# Nanobody variants against a Ruminococcus excisionase-family protein

The target was an excisionase-family DNA binding domain-containing protein from Ruminococcus.

Target: MDDTSEITETEESQPNTNDVYHTMFADYPDIVGAKQLCEMLDLKYRTVCKFVREGKIPRMPHGRKIRVAKIEVINYVLQRAQNKP

Starting nanobody, numbered sequentially: QGQLVESGGGLVQPGGSLRLSCADAGSTSSTGIMAWYRQAPGKERELVARITSGGTTYYADFVKGRFTISRDNAKSTLYLQMNSLKPEDTAMYYCARFGFEGGEFTSYWGQGTRVTVSA

Modelled complex:
């Protein structure tokens, strides 16, 4: 927080990490399914299902089909990209 | 740690063709999603096309069959064949790569290659 708090108007005009991933996934809907998750994360279907079942990526609570908010996918990616878990 | 280098841009007449290439000079990995984005002066960067490591493709609506994305996983190289070019295709074209490498989700962007479509 303190290390990045000095950024000014000129530096803030450039895309930050959140903006980059929003741009990368802009063509996906706000709610995505398992197939789209495979494409977005370049993971096999079984791995995506495991991530959702284990709660690594929060899913919509109802229904048998996997439905995930795109923002949750982006948040997961950001967490892993910045902090070697 | 990848380092993407685009090439193949230039000046071309409307209706002409260009083939863009993007080489990953800093990595031999062939994993991850690769994509082309473009940005015209005064406009936001927009997705042009995307291809997964398994070869599944997606194209933005404005492409309308004129462009073809492909990748050579053995050479870690991404291509964009651009046909029937129009003045509105004038932009900086950027290569991007993202996905899991060694347990980490990474993203890289190239410096861009300029495409100018003008009479």
């Amino acid at each position: 927080m303190d290390d990045t708090s000095e950024i000014t108007e000129t530096e803030e005009s450039q895309p930050n990490t959140n903006d980059v991933y929003h741009t990368m996934f802009a063509d996906y809907p706000d709610i995505v399914g398992a197939k789209q998750l495979c494409e977005m994360l370049d993971l096999k279907y079984r791995t995506v299902c495991k991530f959702v079942r284990e709660g690594k990526i929060p899913r919509m609570p109802h229904g048998r089909k996997i439905r995930v908010a795109k923002i949750e996918v982006i948040n997961y990616v950001l967490q892993r990209a910045q902090n070697k878990p | 740690q990848g380092q993407l280098v685009e090439s193949g841009g230039g000046l071309v007449q409307p209706g002409g063709s260009l083939r863009l290439s993007c080489a990953d000079a800093g990595s031999t990995s062939s994993t991850g999603i690769m994509a082309w984005y473009r940005q015209a002066p005064g406009k936001e960067r927009e997705l042009v096309a995307r291809i997964t490591s398994g070869g599944t493709t997606y194209y933005a609506d404005f492409v309308k069959g004129r462009f073809t994305i492909s990748r050579d996983n053995a050479k870690s190289t991404l291509y964009l064949q651009m046909n029937s070019l129009k003045p509105e295709d004038t932009a900086m074209y950027y290569c991007a790569r993202f996905g899991f490498e060694g347990g980490e989700f990474t993203s890289y962007w190239g410096q861009g290659t300029r495409v100018t479509v003008s009479a």

All structures and binding outcomes described here were computational predictions, not experimental measurements.

## R50→Y

R50→Y in CDR2 was disfavored by the calculation. The arginine had formed a salt bridge with target D27 while hydrogen-bonding to and resting against target Y28. The variant could not be placed reliably, possibly because tyrosine cannot supply that charge pair.

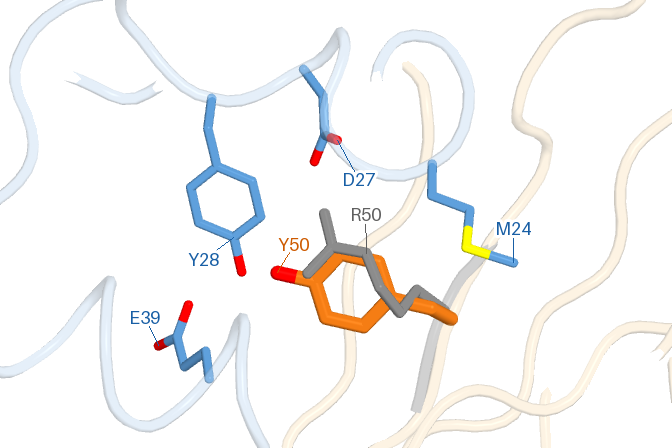
R50→Y overlaid on the earlier pose, with the old side chain gray, the new one orange and target residues, including D27 and Y28, blue. These views use one predicted model apiece and draw its polar contacts as dashes; only those that persist from model to model count as bonds in the text.

## G102→R/S107→F

Predicted affinity held steady with G102→R/S107→F in CDR3. Neither residue at binder position 102 made a lasting contact. Binder F107 settled against target Y21, but the pose moved and binder F105 lost that same tyrosine, suggesting an even trade.

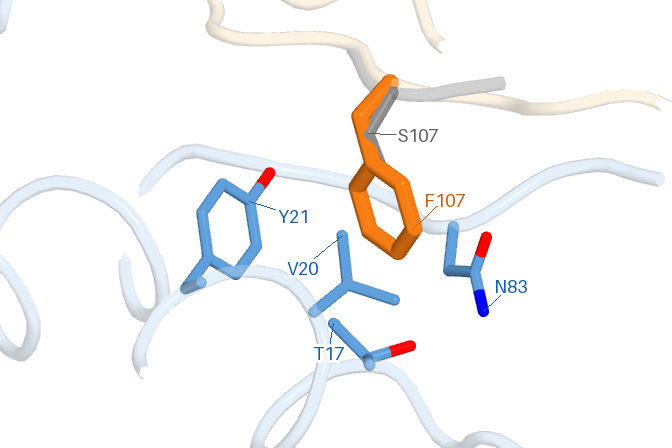
S107→F near target V20 and Y21, with the old binder overlaid on the new pose.

## F100→L/G103→W

F100→L/G103→W came out about level in the prediction. Binder F100 had touched target L41, L43, F51 and Y76; leucine kept only L43, and binder W103 merely grazed target R80. New hydrogen bonds to target T23 and M24 in the shifted pose may have compensated.

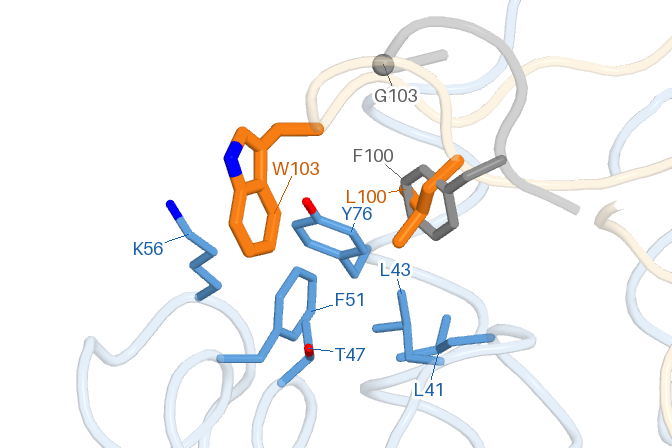
F100→L/G103→W with target L41, L43, F51 and Y76.

## G32→D

Predicted affinity fell with G32→D in CDR1. The glycine backbone had hydrogen-bonded to target D42, so an aspartate here plausibly brought like charges together. No dependable pose emerged to confirm this.

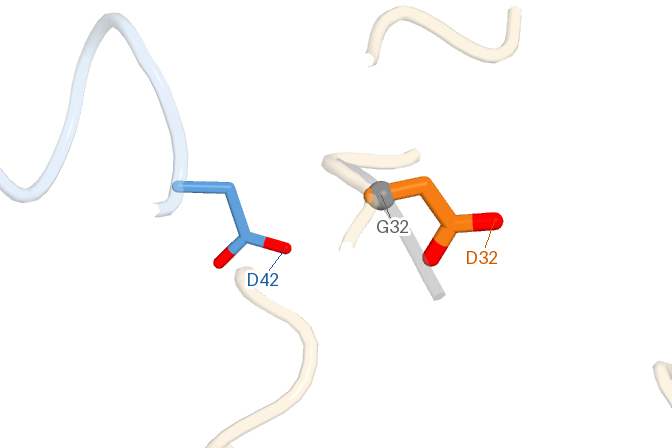
G32→D beside target D42, overlaid on the earlier pose.

## R50→E/F105→M

R50→E/F105→M came out behind in the prediction and lacked a reliable pose. Glutamate reversed the charge facing target D27, while methionine replaced a ring lying against target Y21, L41 and V77. Either could have been responsible.

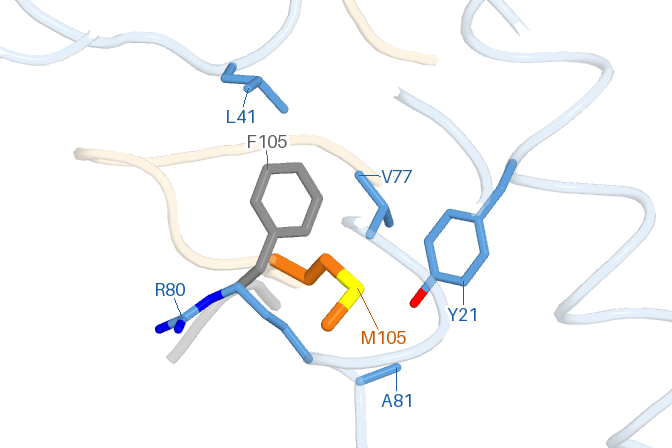
F105→M with target Y21, L41 and V77.

## T106→V

Predicted affinity rose sharply with T106→V in CDR3, which replaced the start as the best design so far. Threonine had made no steady contact, whereas valine leaned on target K84, whose long carbon chain can suit a nonpolar neighbor.

The pose also moved: framework Y37 hydrogen-bonded to the target V20 backbone and framework L47 met target T23, although binder R50 lost its hydrogen bond to target Y28. The benefit may owe much to this resettling.

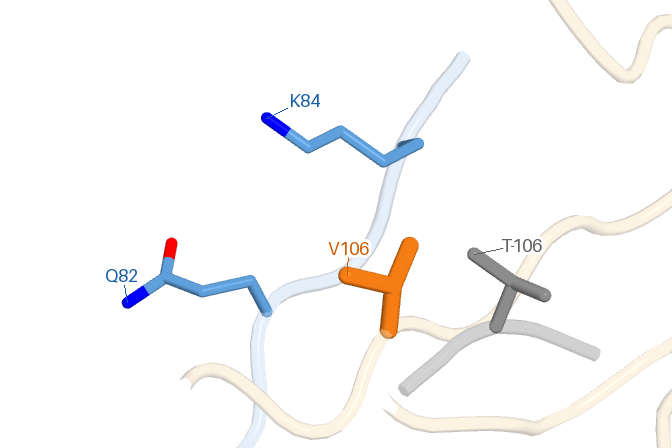
T106→V with target Q82 and K84.

## Y58→T/V106→M

The calculation disfavored Y58→T/V106→M. Methionine reached target Q82 as well as K84, but threonine gave up the tyrosine's packing against target A26 and D27. The binder shifted and its Y37 left target V20, so the cost may have arisen away from either replacement.

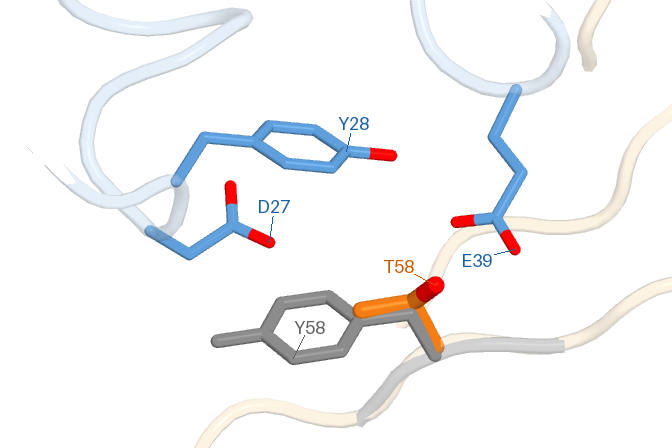
Y58→T near target D27 and E39, with the old binder overlaid on the new pose.

## F100→L/E104→D

F100→L/E104→D left predicted affinity essentially unchanged and was not kept. Leucine retained target L43 and F51 but lost L41 and Y76, while aspartate touched target Q82 as glutamate had. A smaller hydrophobic residue again seemed tolerable at binder position 100.

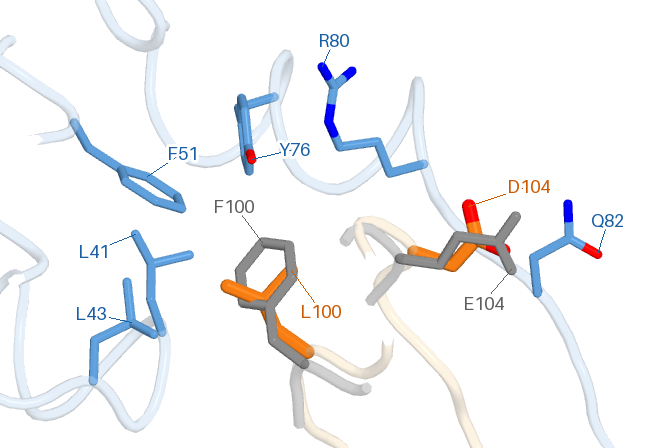
F100→L/E104→D with target L43, F51 and Q82.

## E104→D/S107→A

E104→D/S107→A was expected to enhance affinity and was carried forward. The shorter acid formed a salt bridge with target R80. Alanine preserved the backbone hydrogen bonds to target Q82 and K84, and framework W109 took over from serine in bonding to target N83. The salt bridge probably helped, but it had not appeared with the same aspartate in the preceding variant, so neither replacement earned sole credit.

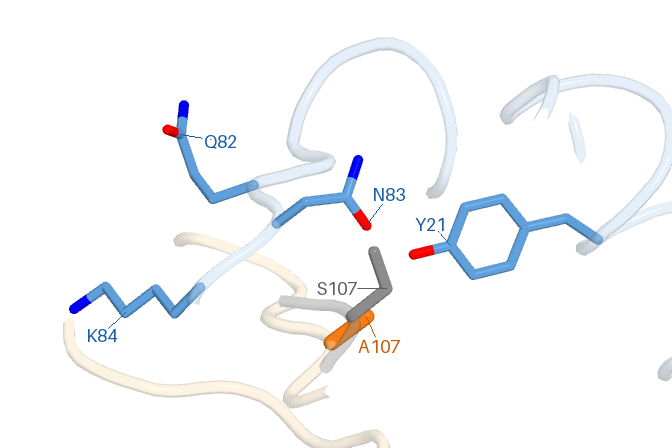
S107→A with target Q82, N83 and K84.

## D104→T

With D104→T, predicted affinity fell. Threonine hardly reached target R80, losing both that salt bridge and the packing on target Q82. This supported a role for the acid, although CDR2 contacts with target E39 disappeared too.

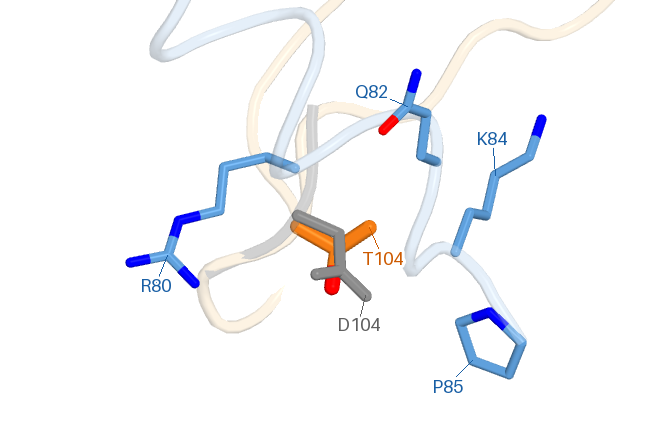
D104→T with target R80 and Q82.

## Y58→K/F100→Y

Y58→K/F100→Y came out far behind in the prediction. Lysine paired with target D27, but binder R50 lost its own salt bridge there as the pose changed. Tyrosine exchanged target L41 and Y76 for T47. Competition for one carboxylate, or a hydroxyl in a hydrophobic patch, could explain the drop.

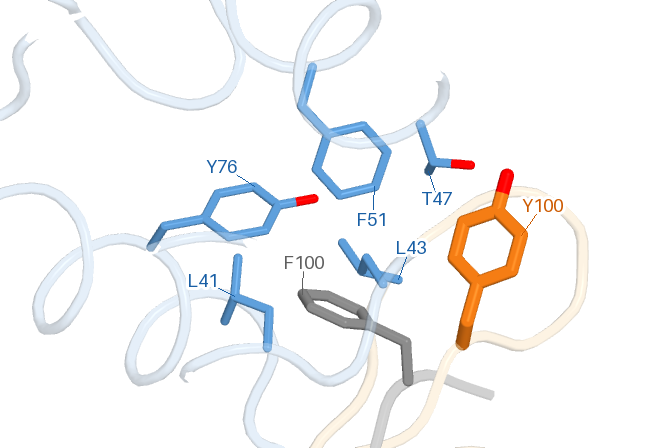
F100→Y with target L43, T47 and F51.

## F98→V/D104→Q

F98→V/D104→Q was expected to reduce affinity greatly. Valine still touched target Y21 and M24 but fell short of V20, and neutral glutamine lost the salt bridge to target R80. Weakening two CDR3 anchors together probably accounted for the size of the effect.

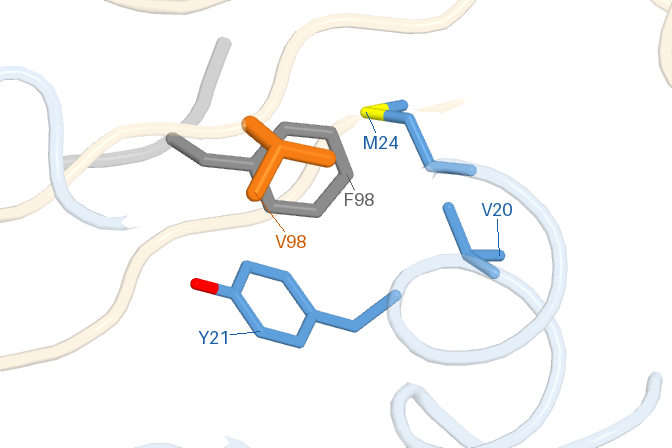
F98→V with target V20, Y21 and M24.

## T28→S/T56→H

The calculation favored T28→S/T56→H, making it the best design so far. Binder position 28 had no stable contact before or after. Histidine in CDR2 stayed against target E39 but hydrogen-bonded to target D27, whereas threonine had bonded to E39. That made histidine the likelier contributor, though it was not tested alone.

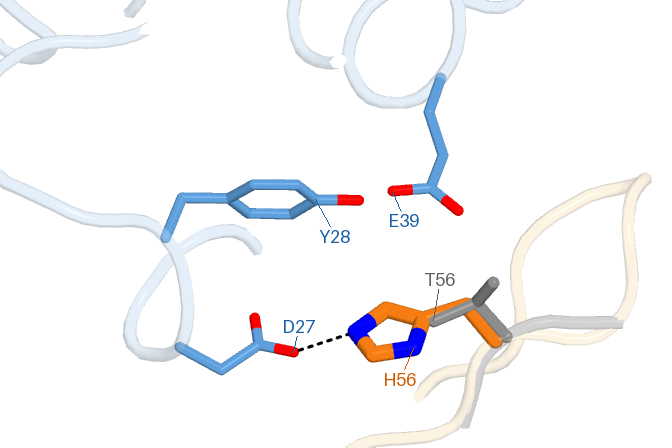
T56→H with target D27, Y28 and E39.

## D104→R/V106→T

D104→R/V106→T made little difference to predicted affinity and was set aside. Arginine traded the salt bridge for hydrogen bonds to the backbone of target R80 and A81. Threonine kept touching target K84 and hydrogen-bonded to target Q82. Apparently neither the acid nor the valine was indispensable when other contacts stood in.

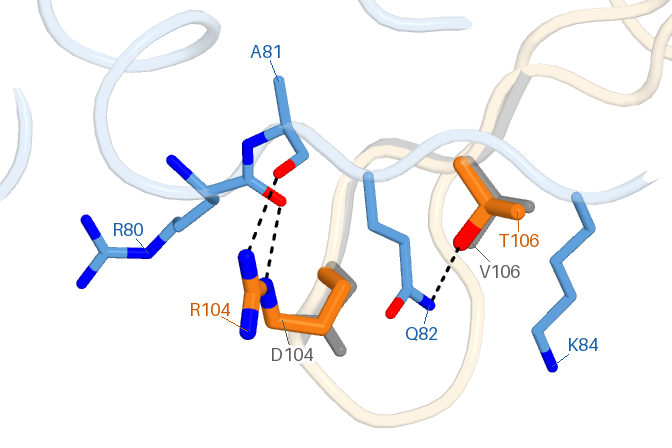
D104→R/V106→T with target R80, A81, Q82 and K84.

## Y58→G/F100→W

Y58→G/F100→W came out ahead in the prediction and was retained. Tryptophan lay against target L43, F51, Y76 and R80 and hydrogen-bonded to the target L41 backbone, a fitting role for a broad ring with an NH donor. Glycine surrendered the packing on target A26 and D27, while framework L47 gained contacts with target T23 and M24. The gains presumably outweighed the losses, which included binder G32's bond to target D42.

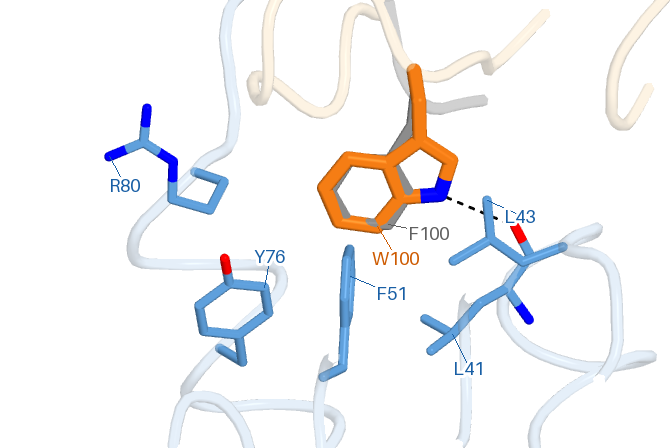
F100→W with target L41, L43, F51, Y76 and R80.

## R50→P/G58→N

Predicted affinity fell steeply with R50→P/G58→N. Proline touched target V20 and M24 in a shifted pose but could not reproduce arginine's bonds to target M24, D27 and Y28, and binder Y37 lost target V20. Asparagine's new hydrogen bonds to target T23 and D27 apparently could not make up the difference.

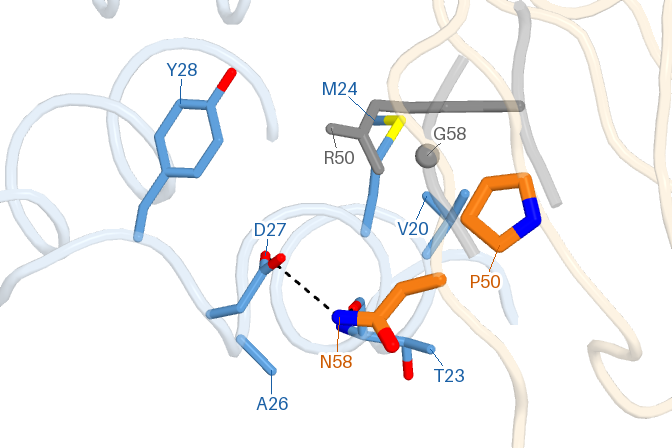
R50→P/G58→N with target T23, M24, D27 and Y28.

## The best design and what the predictions favored

The best design carried T28→S/T56→H/Y58→G/F100→W/E104→D/T106→V/S107→A. It came out far ahead of the start in the prediction, with a confidently modelled interface.

Final nanobody: QGQLVESGGGLVQPGGSLRLSCADAGSSSSTGIMAWYRQAPGKERELVARITSGGHTGYADFVKGRFTISRDNAKSTLYLQMNSLKPEDTAMYYCARFGWEGGDFVAYWGQGTRVTVSA

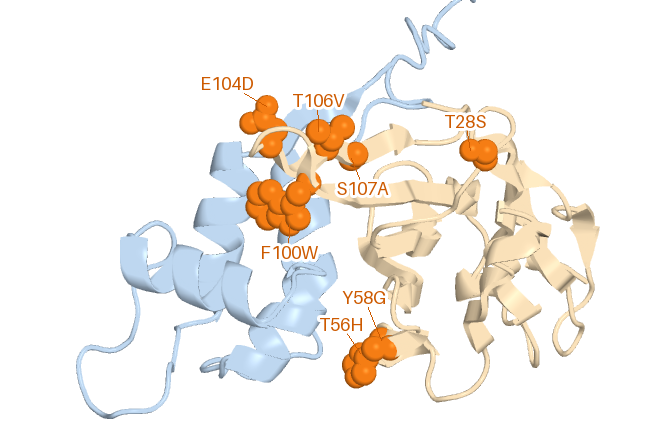
The whole final complex, with the target pale blue, the binder pale orange and side chains that differ from the start as orange spheres.

The predictions favored aromatic CDR3 residues on the target's hydrophobic surfaces: binder F98 on target V20, Y21 and M24, binder F105 on target Y21, M24 and V77, and binder W100 on target L43, F51 and Y76. Binder F105 and A107 also paired their backbones with the target stretch from R80 to K84. Along that part of the binder, the preferred combination was aspartate at 104 for target R80, valine at 106 for target K84 and a small residue at 107.

In CDR2, the calculation favored arginine at 50 facing target D27 and Y28, with histidine at 56 beside target E39. Binder S53 hydrogen-bonded to target D42, and framework Y37, L47 and W109 covered the target helix around V20 and T23.

The changes to avoid, by these predictions, were replacing binder R50, placing an acid at binder position 32, and putting threonine at binder position 104. Y58→K/F100→Y and F98→V/D104→Q were strongly disfavored, though tested only as pairs.